Target, a glutathione peroxidase from rosids: MGASESVPQKSIHEFTVKDYKNQDVDLSMYKGKALLVVNVASKCGLTDSNYTQLTDIYNKYKDQGLEILAFPCNQFLSQEPGTSQDAQEFACTRYKAEYPIFQKVHVNGPKTEPVYKFLKTNKSGFLGNRIKWNFTKFLVDKDGHVLARYGPSTTPLAIEADIKKALGVDM

Starting design, an 81-residue minibinder: DEEEIKANLDLIVFLIKAIIDFLKQLKEVIEKYKNSNSERERLVLLLTIQHMIIQLEDAFETVVEVLMEIEELEKELEEER

Predicted complex (target, then binder):
């Protein structure tokens, strides 16, 4: 019986974030979708490859229920110095990002965005839960549970097999 | 495995290059401070320098973490032989 399970289930759908226009977005709107959550930056050596491949993966799987949630972050050598609007414009115009680009956030330290505290505690890295660099990725299933965490050197293309599994497209 | 060690070594080189570029930027901010005659501008530049130093500390923490990951991978590889 489910009554003996007293620990509440943790889900990304419990969080509200700000979009690039400072408007609330309740993440429960993404129920039923697999999510790739990525902290992004426009002035990083990894920017071109990551945004190109994120857009390619999004376009390939968006109609099968993939969404990408991109959060600009300036904490890694100030490589996202502009406004949230600047980050959205950069991604949209340079890389044709049609997936949401949210408000700039902190991913480490005392001002860490609540959704990132959730992501980090559910999938830690090698030496703890600290986000190591720009373009750290989290894969989240259709029920909002964190499936995996990928470091900055793991390309979006390298995640494709796990995305397909989370979507159930090979089943 | 050996591919993971190589990818992490490539990441170390990438991070060091980014740190070198950032140190060049820090040098420019320090030069701007040296040449400034504005009390307000000097205060802003000092705060900028402080923030840049904090970001360098964070970047080096990442380098240390990746090096420790390489060390663990090397130990796992040696144990498999």

The site was made almost entirely of target loops: Gly45 with the helical Leu46 beside it, the stretch from Asn74 to Gln79, a group comprising Phe126, Leu127, Arg130, Lys132 and Trp133, and the pair Pro152 and Ser153. The binder's first helix lay against Gly45, Leu46, Leu77, Trp133 and Pro152, while its second ran from Leu77 and Ser78 across to Phe126. All structures and binding outcomes here were computed by a model, and none was measured in an experiment.

The first variant, E61R in the second helix, was predicted to bind better than the starting design. Glu61 had formed a salt bridge with the target's Arg130. Arginine kept touching that residue but put positive charge beside positive charge, so the local chemistry did not explain the gain. Elsewhere, the binder's Asn8 and Leu11 picked up a hydrogen bond and a packing contact, respectively, with target Ser153. These may have outweighed the loss of Phe14's contact with target Trp133, Gln55's packing with target Ser78 and Asp58's backbone hydrogen bond to Arg130. This variant became the running best.

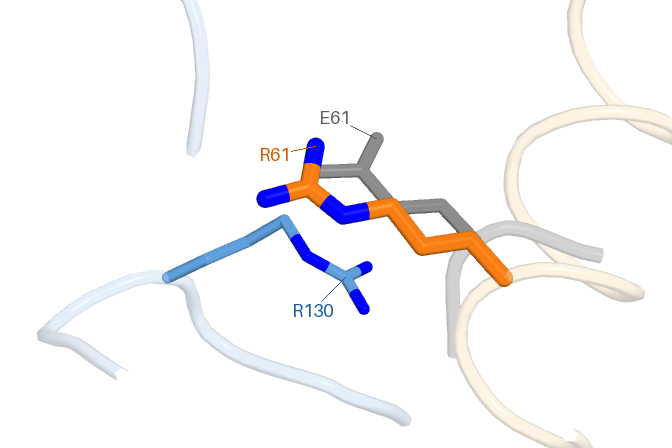
E61R beside the target's Arg130, with the old side chain in gray, the new one in orange and the target in blue. In every panel, a dashed line is a polar contact in that particular model; the text follows the consensus of the predictions, so the two can differ.

With E69L, farther along the same helix, the modelled interface improved again. Both glutamate and leucine rested against the target's Phe126, and a nonpolar side chain is a plausible better partner for an aromatic ring than a carboxylate. The binder's Glu72 lost its own contact with that ring, but E69L was carried forward.

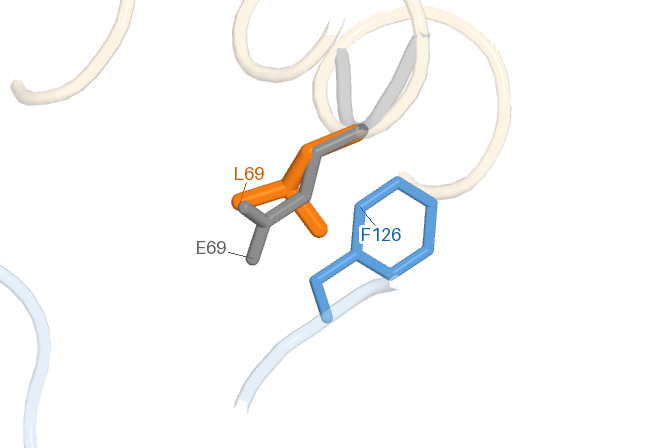
Close-up of E69L with the target's Phe126.

M68I left predicted binding about level with the running best. Isoleucine reached the same target residues as methionine, Phe126 and Leu127, suggesting that either hydrophobic shape could cover this patch. Met68 stayed.

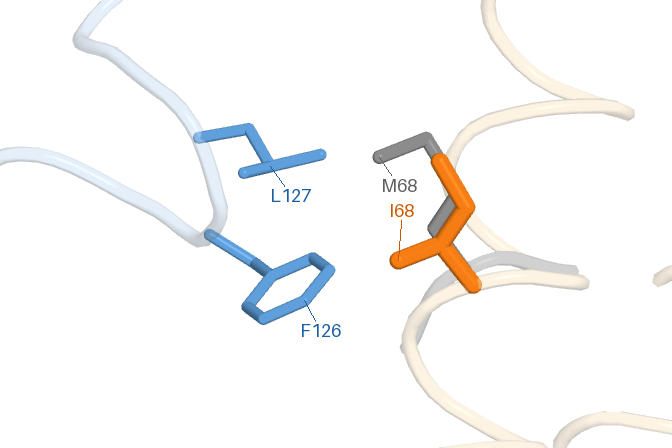
M68I shown with target residues Phe126 and Leu127.

T62M, also in the second helix, was predicted to bind far worse. Thr62 had hydrogen-bonded to the target's Arg130 and to the backbone of Lys132. Methionine touched target Lys132, Trp133 and Pro152, but had no hydroxyl to keep those bonds. The binder also lost Asp58's salt bridge and Arg61's packing with Arg130, along with Leu11's contact with Pro152. The longer side chain seemed to disturb a closely fitted polar spot, and it was rejected.

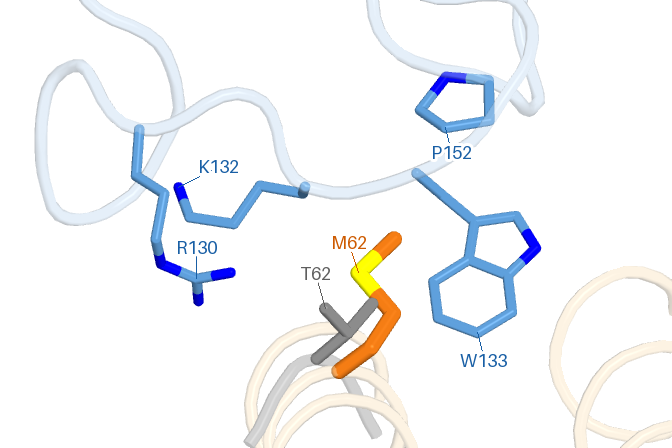
T62M among the target's Arg130, Lys132, Trp133 and Pro152.

Under T62W the modelled interface also deteriorated sharply. Tryptophan still touched target Lys132 but made neither of threonine's hydrogen bonds. In the first helix, Asn8 let go of target Ser153, and Leu11 of both Pro152 and Ser153. Both replacements at position 62 added bulk and removed the hydroxyl, so either factor could have been responsible. Thr62 was retained.

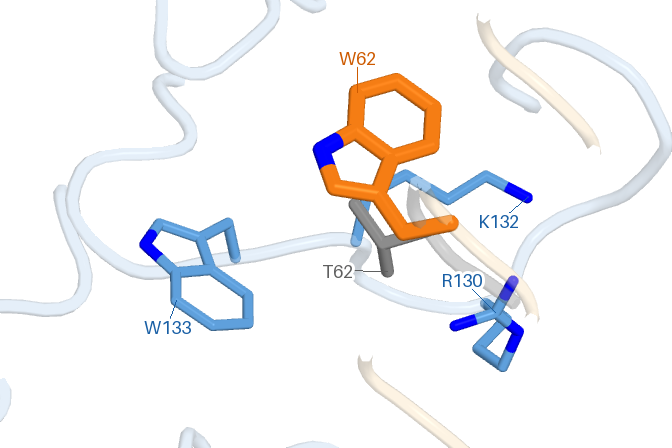
T62W with Arg130, Lys132 and Trp133 of the target.

One helical turn along, E65Y was expected to hurt binding. Glu65 formed salt bridges with the target's Arg130 and Lys132 while lying against Leu127 and Lys132. Tyrosine preserved the packing but lacked the charge, and a renewed contact between the binder's Thr62 and target Trp133 apparently did not compensate. The replacement was dropped.

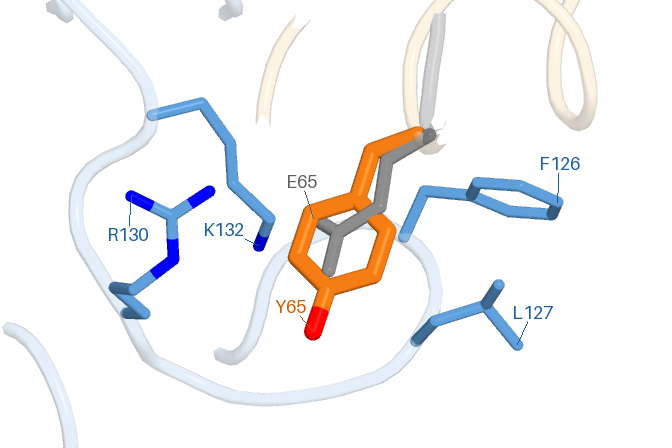
E65Y near target residues Phe126, Leu127, Arg130 and Lys132.

L46K, at the binder's own Leu46 in the second helix, made no real difference to the prediction. Neither side chain had a lasting contact with the target. The binder's Glu72 returned to target Phe126, without evident benefit, and the running best stood.

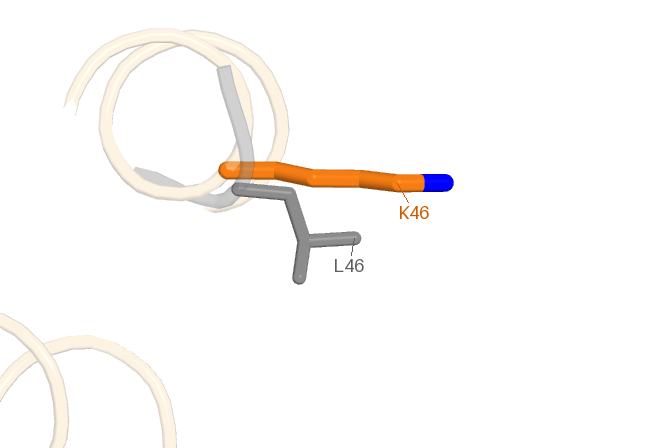
The binder's L46K, with no target residue near enough to be drawn.

Predicted binding was likewise about unchanged by V29T in the first helix. Trading a methyl group for a hydroxyl probably mattered little because neither residue consistently reached the target. Val29 was kept.

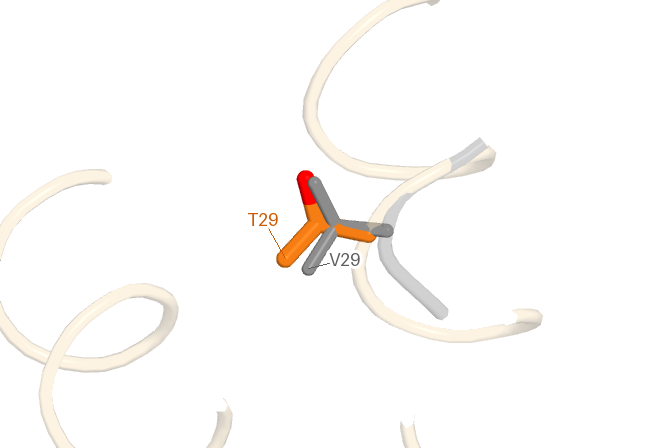
Close-up of V29T, too far from the target for any of its residues to appear.

The E65N variant was predicted to bind worse than the running best. Asparagine hydrogen-bonded to the backbone of target Phe126 and still touched Lys132, but gave up the Leu127 contact and the salt bridges to Arg130 and Lys132. The binder's Thr62 and Glu72 gained contacts with target Trp133 and Phe126, respectively. Since a large neutral residue and a small one had both fallen short, negative charge was the likely reason to keep Glu65.

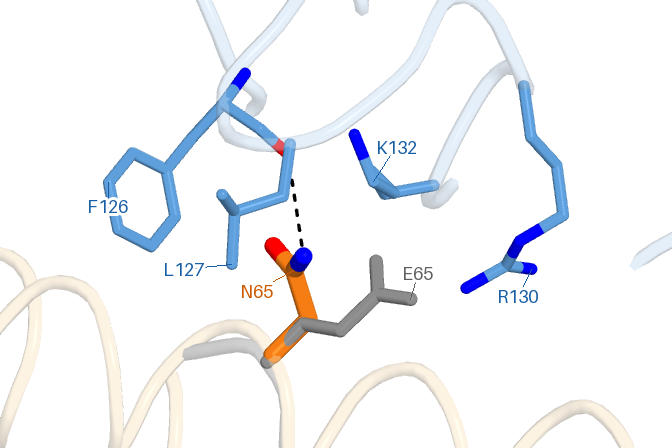
E65N alongside the target's Phe126, Leu127, Arg130 and Lys132.

F14I, in the first helix, was expected to help. Isoleucine sat against the target's Gly45 and Leu46 just as phenylalanine had, so the contacts offered no clear explanation. A compact aliphatic side chain may simply have fitted there more comfortably than a ring. It joined E61R and E69L in the running best.

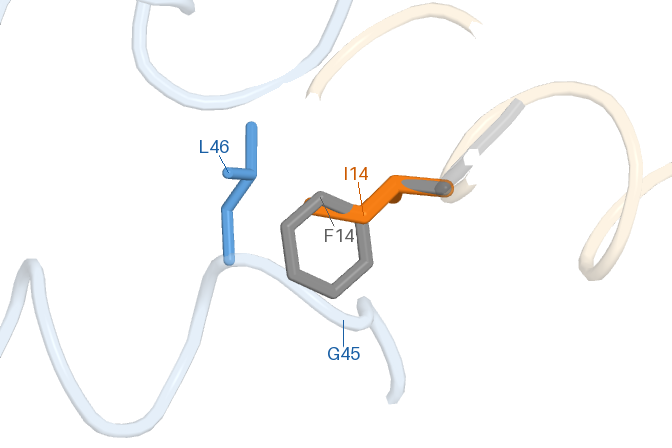
F14I next to Gly45 and Leu46 of the target.

Reversing a charge in the second helix with E57K neither helped nor hurt the modelled interface appreciably. Neither glutamate nor lysine engaged the target persistently, which probably explained the indifference. The replacement was not adopted.

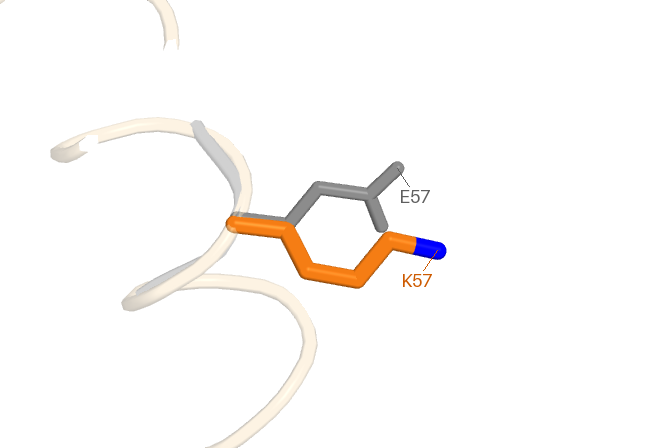
Close-up of E57K, where no target residue lies within drawing range.

Q55N was predicted to bind about as well as the running best. In the second helix, Gln55 had hydrogen-bonded to the backbone of target Leu77 and Ser78, and to the Ser78 side chain. The shorter asparagine lost all of that and kept only its packing against Leu77, so those bonds apparently contributed less than their appearance suggested. Gln55 remained.

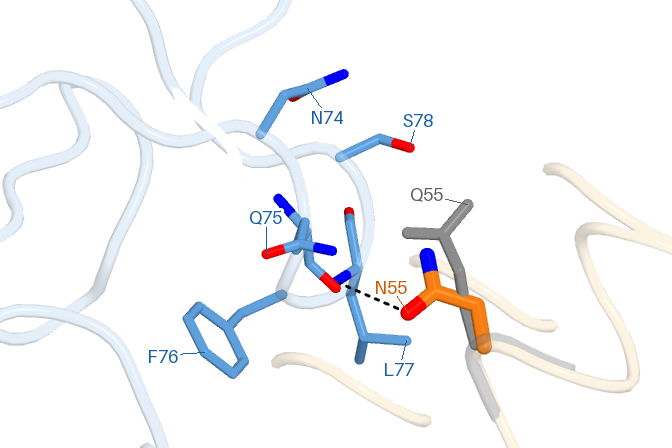
Q55N by the target's Asn74, Gln75, Phe76, Leu77 and Ser78.

N8K, near the start of the first helix, also left the modelled interface much as it was. Lysine took over asparagine's hydrogen bond to target Ser153, suggesting that either polar side chain could serve. Asn8 stayed in place.

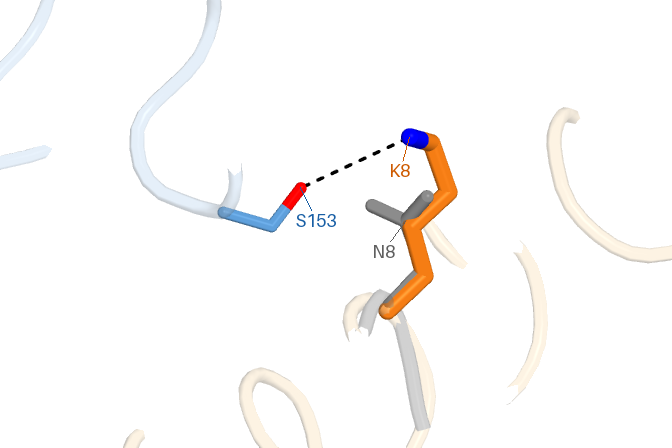
N8K shown with the target's Ser153.

For R61I, predicted binding held roughly steady. Isoleucine removed the positive charge next to target Arg130 and only grazed that residue. The earlier gain therefore seemed not to require arginine, and may have come from removing glutamate, despite its salt bridge. Arg61 was retained.

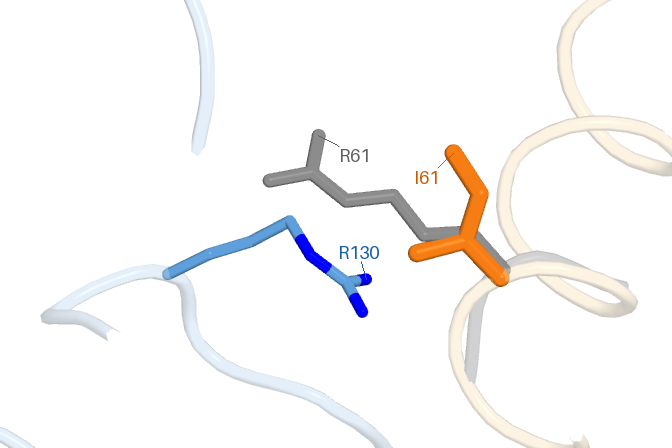
Close-up of R61I with the target's Arg130.

L69K had little effect on predicted binding. Lysine still lay against target Phe126, and the binder's Ala18 gained a contact with target Trp133. Lysine's hydrocarbon stem, or its positive tip, can suit an aromatic ring, so the preference here looked more like avoiding glutamate than needing leucine. Leu69 was kept.

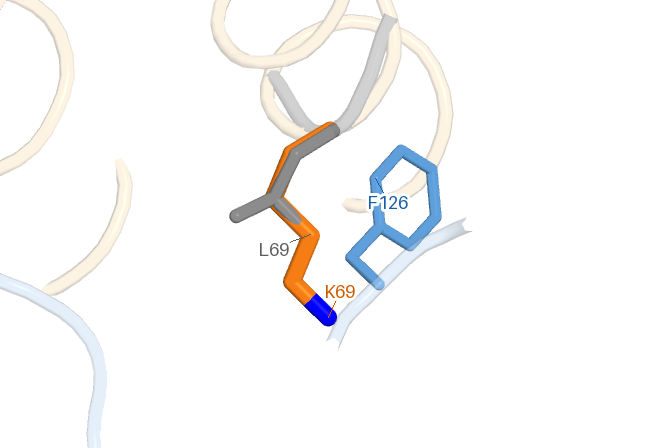
L69K beside target residue Phe126.

With F22D in the first helix, the modelled interface deteriorated badly. Phe22 had covered the target's Leu77. Aspartate still touched it, but offered a small charged group in place of a broad nonpolar face, probably a costly mismatch. The binder's Gln55 also traded its hydrogen bond to the backbone of target Leu77 for one to the backbone of Gln75. The variant was discarded.

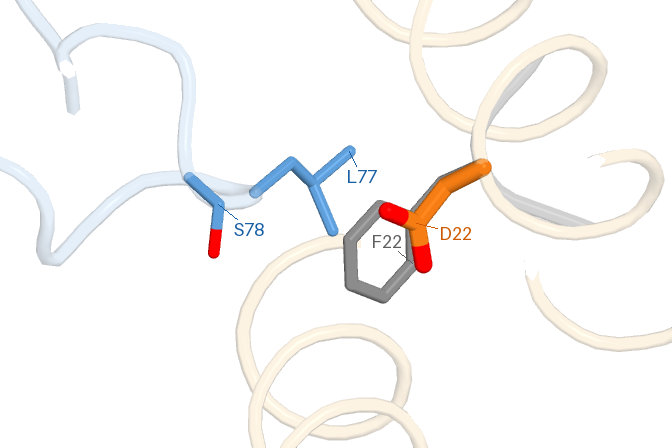
F22D with the target's Leu77 and Ser78.

The best design overall was F14I+E61R+E69L, which had a confidently modelled interface and was predicted to bind far better than the start.

Final sequence: DEEEIKANLDLIVILIKAIIDFLKQLKEVIEKYKNSNSERERLVLLLTIQHMIIQLEDAFRTVVEVLMLIEELEKELEEER

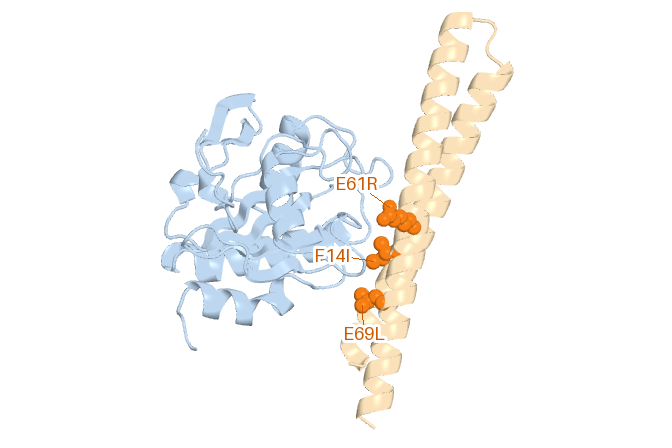
The whole final complex, with the target in pale blue, the binder in pale orange and the side chains that differ from the start as orange spheres.

Against this target, the predictions favored three binder residues most clearly: the small, hydroxyl-bearing Thr62 at target Arg130 and Lys132, the acidic Glu65 bridging those same positive residues, and the large, nonpolar Phe22 over target Leu77. They also preferred isoleucine to phenylalanine at position 14, leucine or lysine at 69, and arginine or isoleucine at 61. Position 68 accepted either hydrophobic residue tried, 8 and 55 tolerated other polar side chains, and 29, 46 and 57 mattered little. The binder's Leu11, Leu15, Asp58 and Ala59 also met the target but were never varied. The choices to avoid, as modelled, were bulky residues at 62, neutral ones at 65, aspartate at 22, and glutamate at 61 or 69.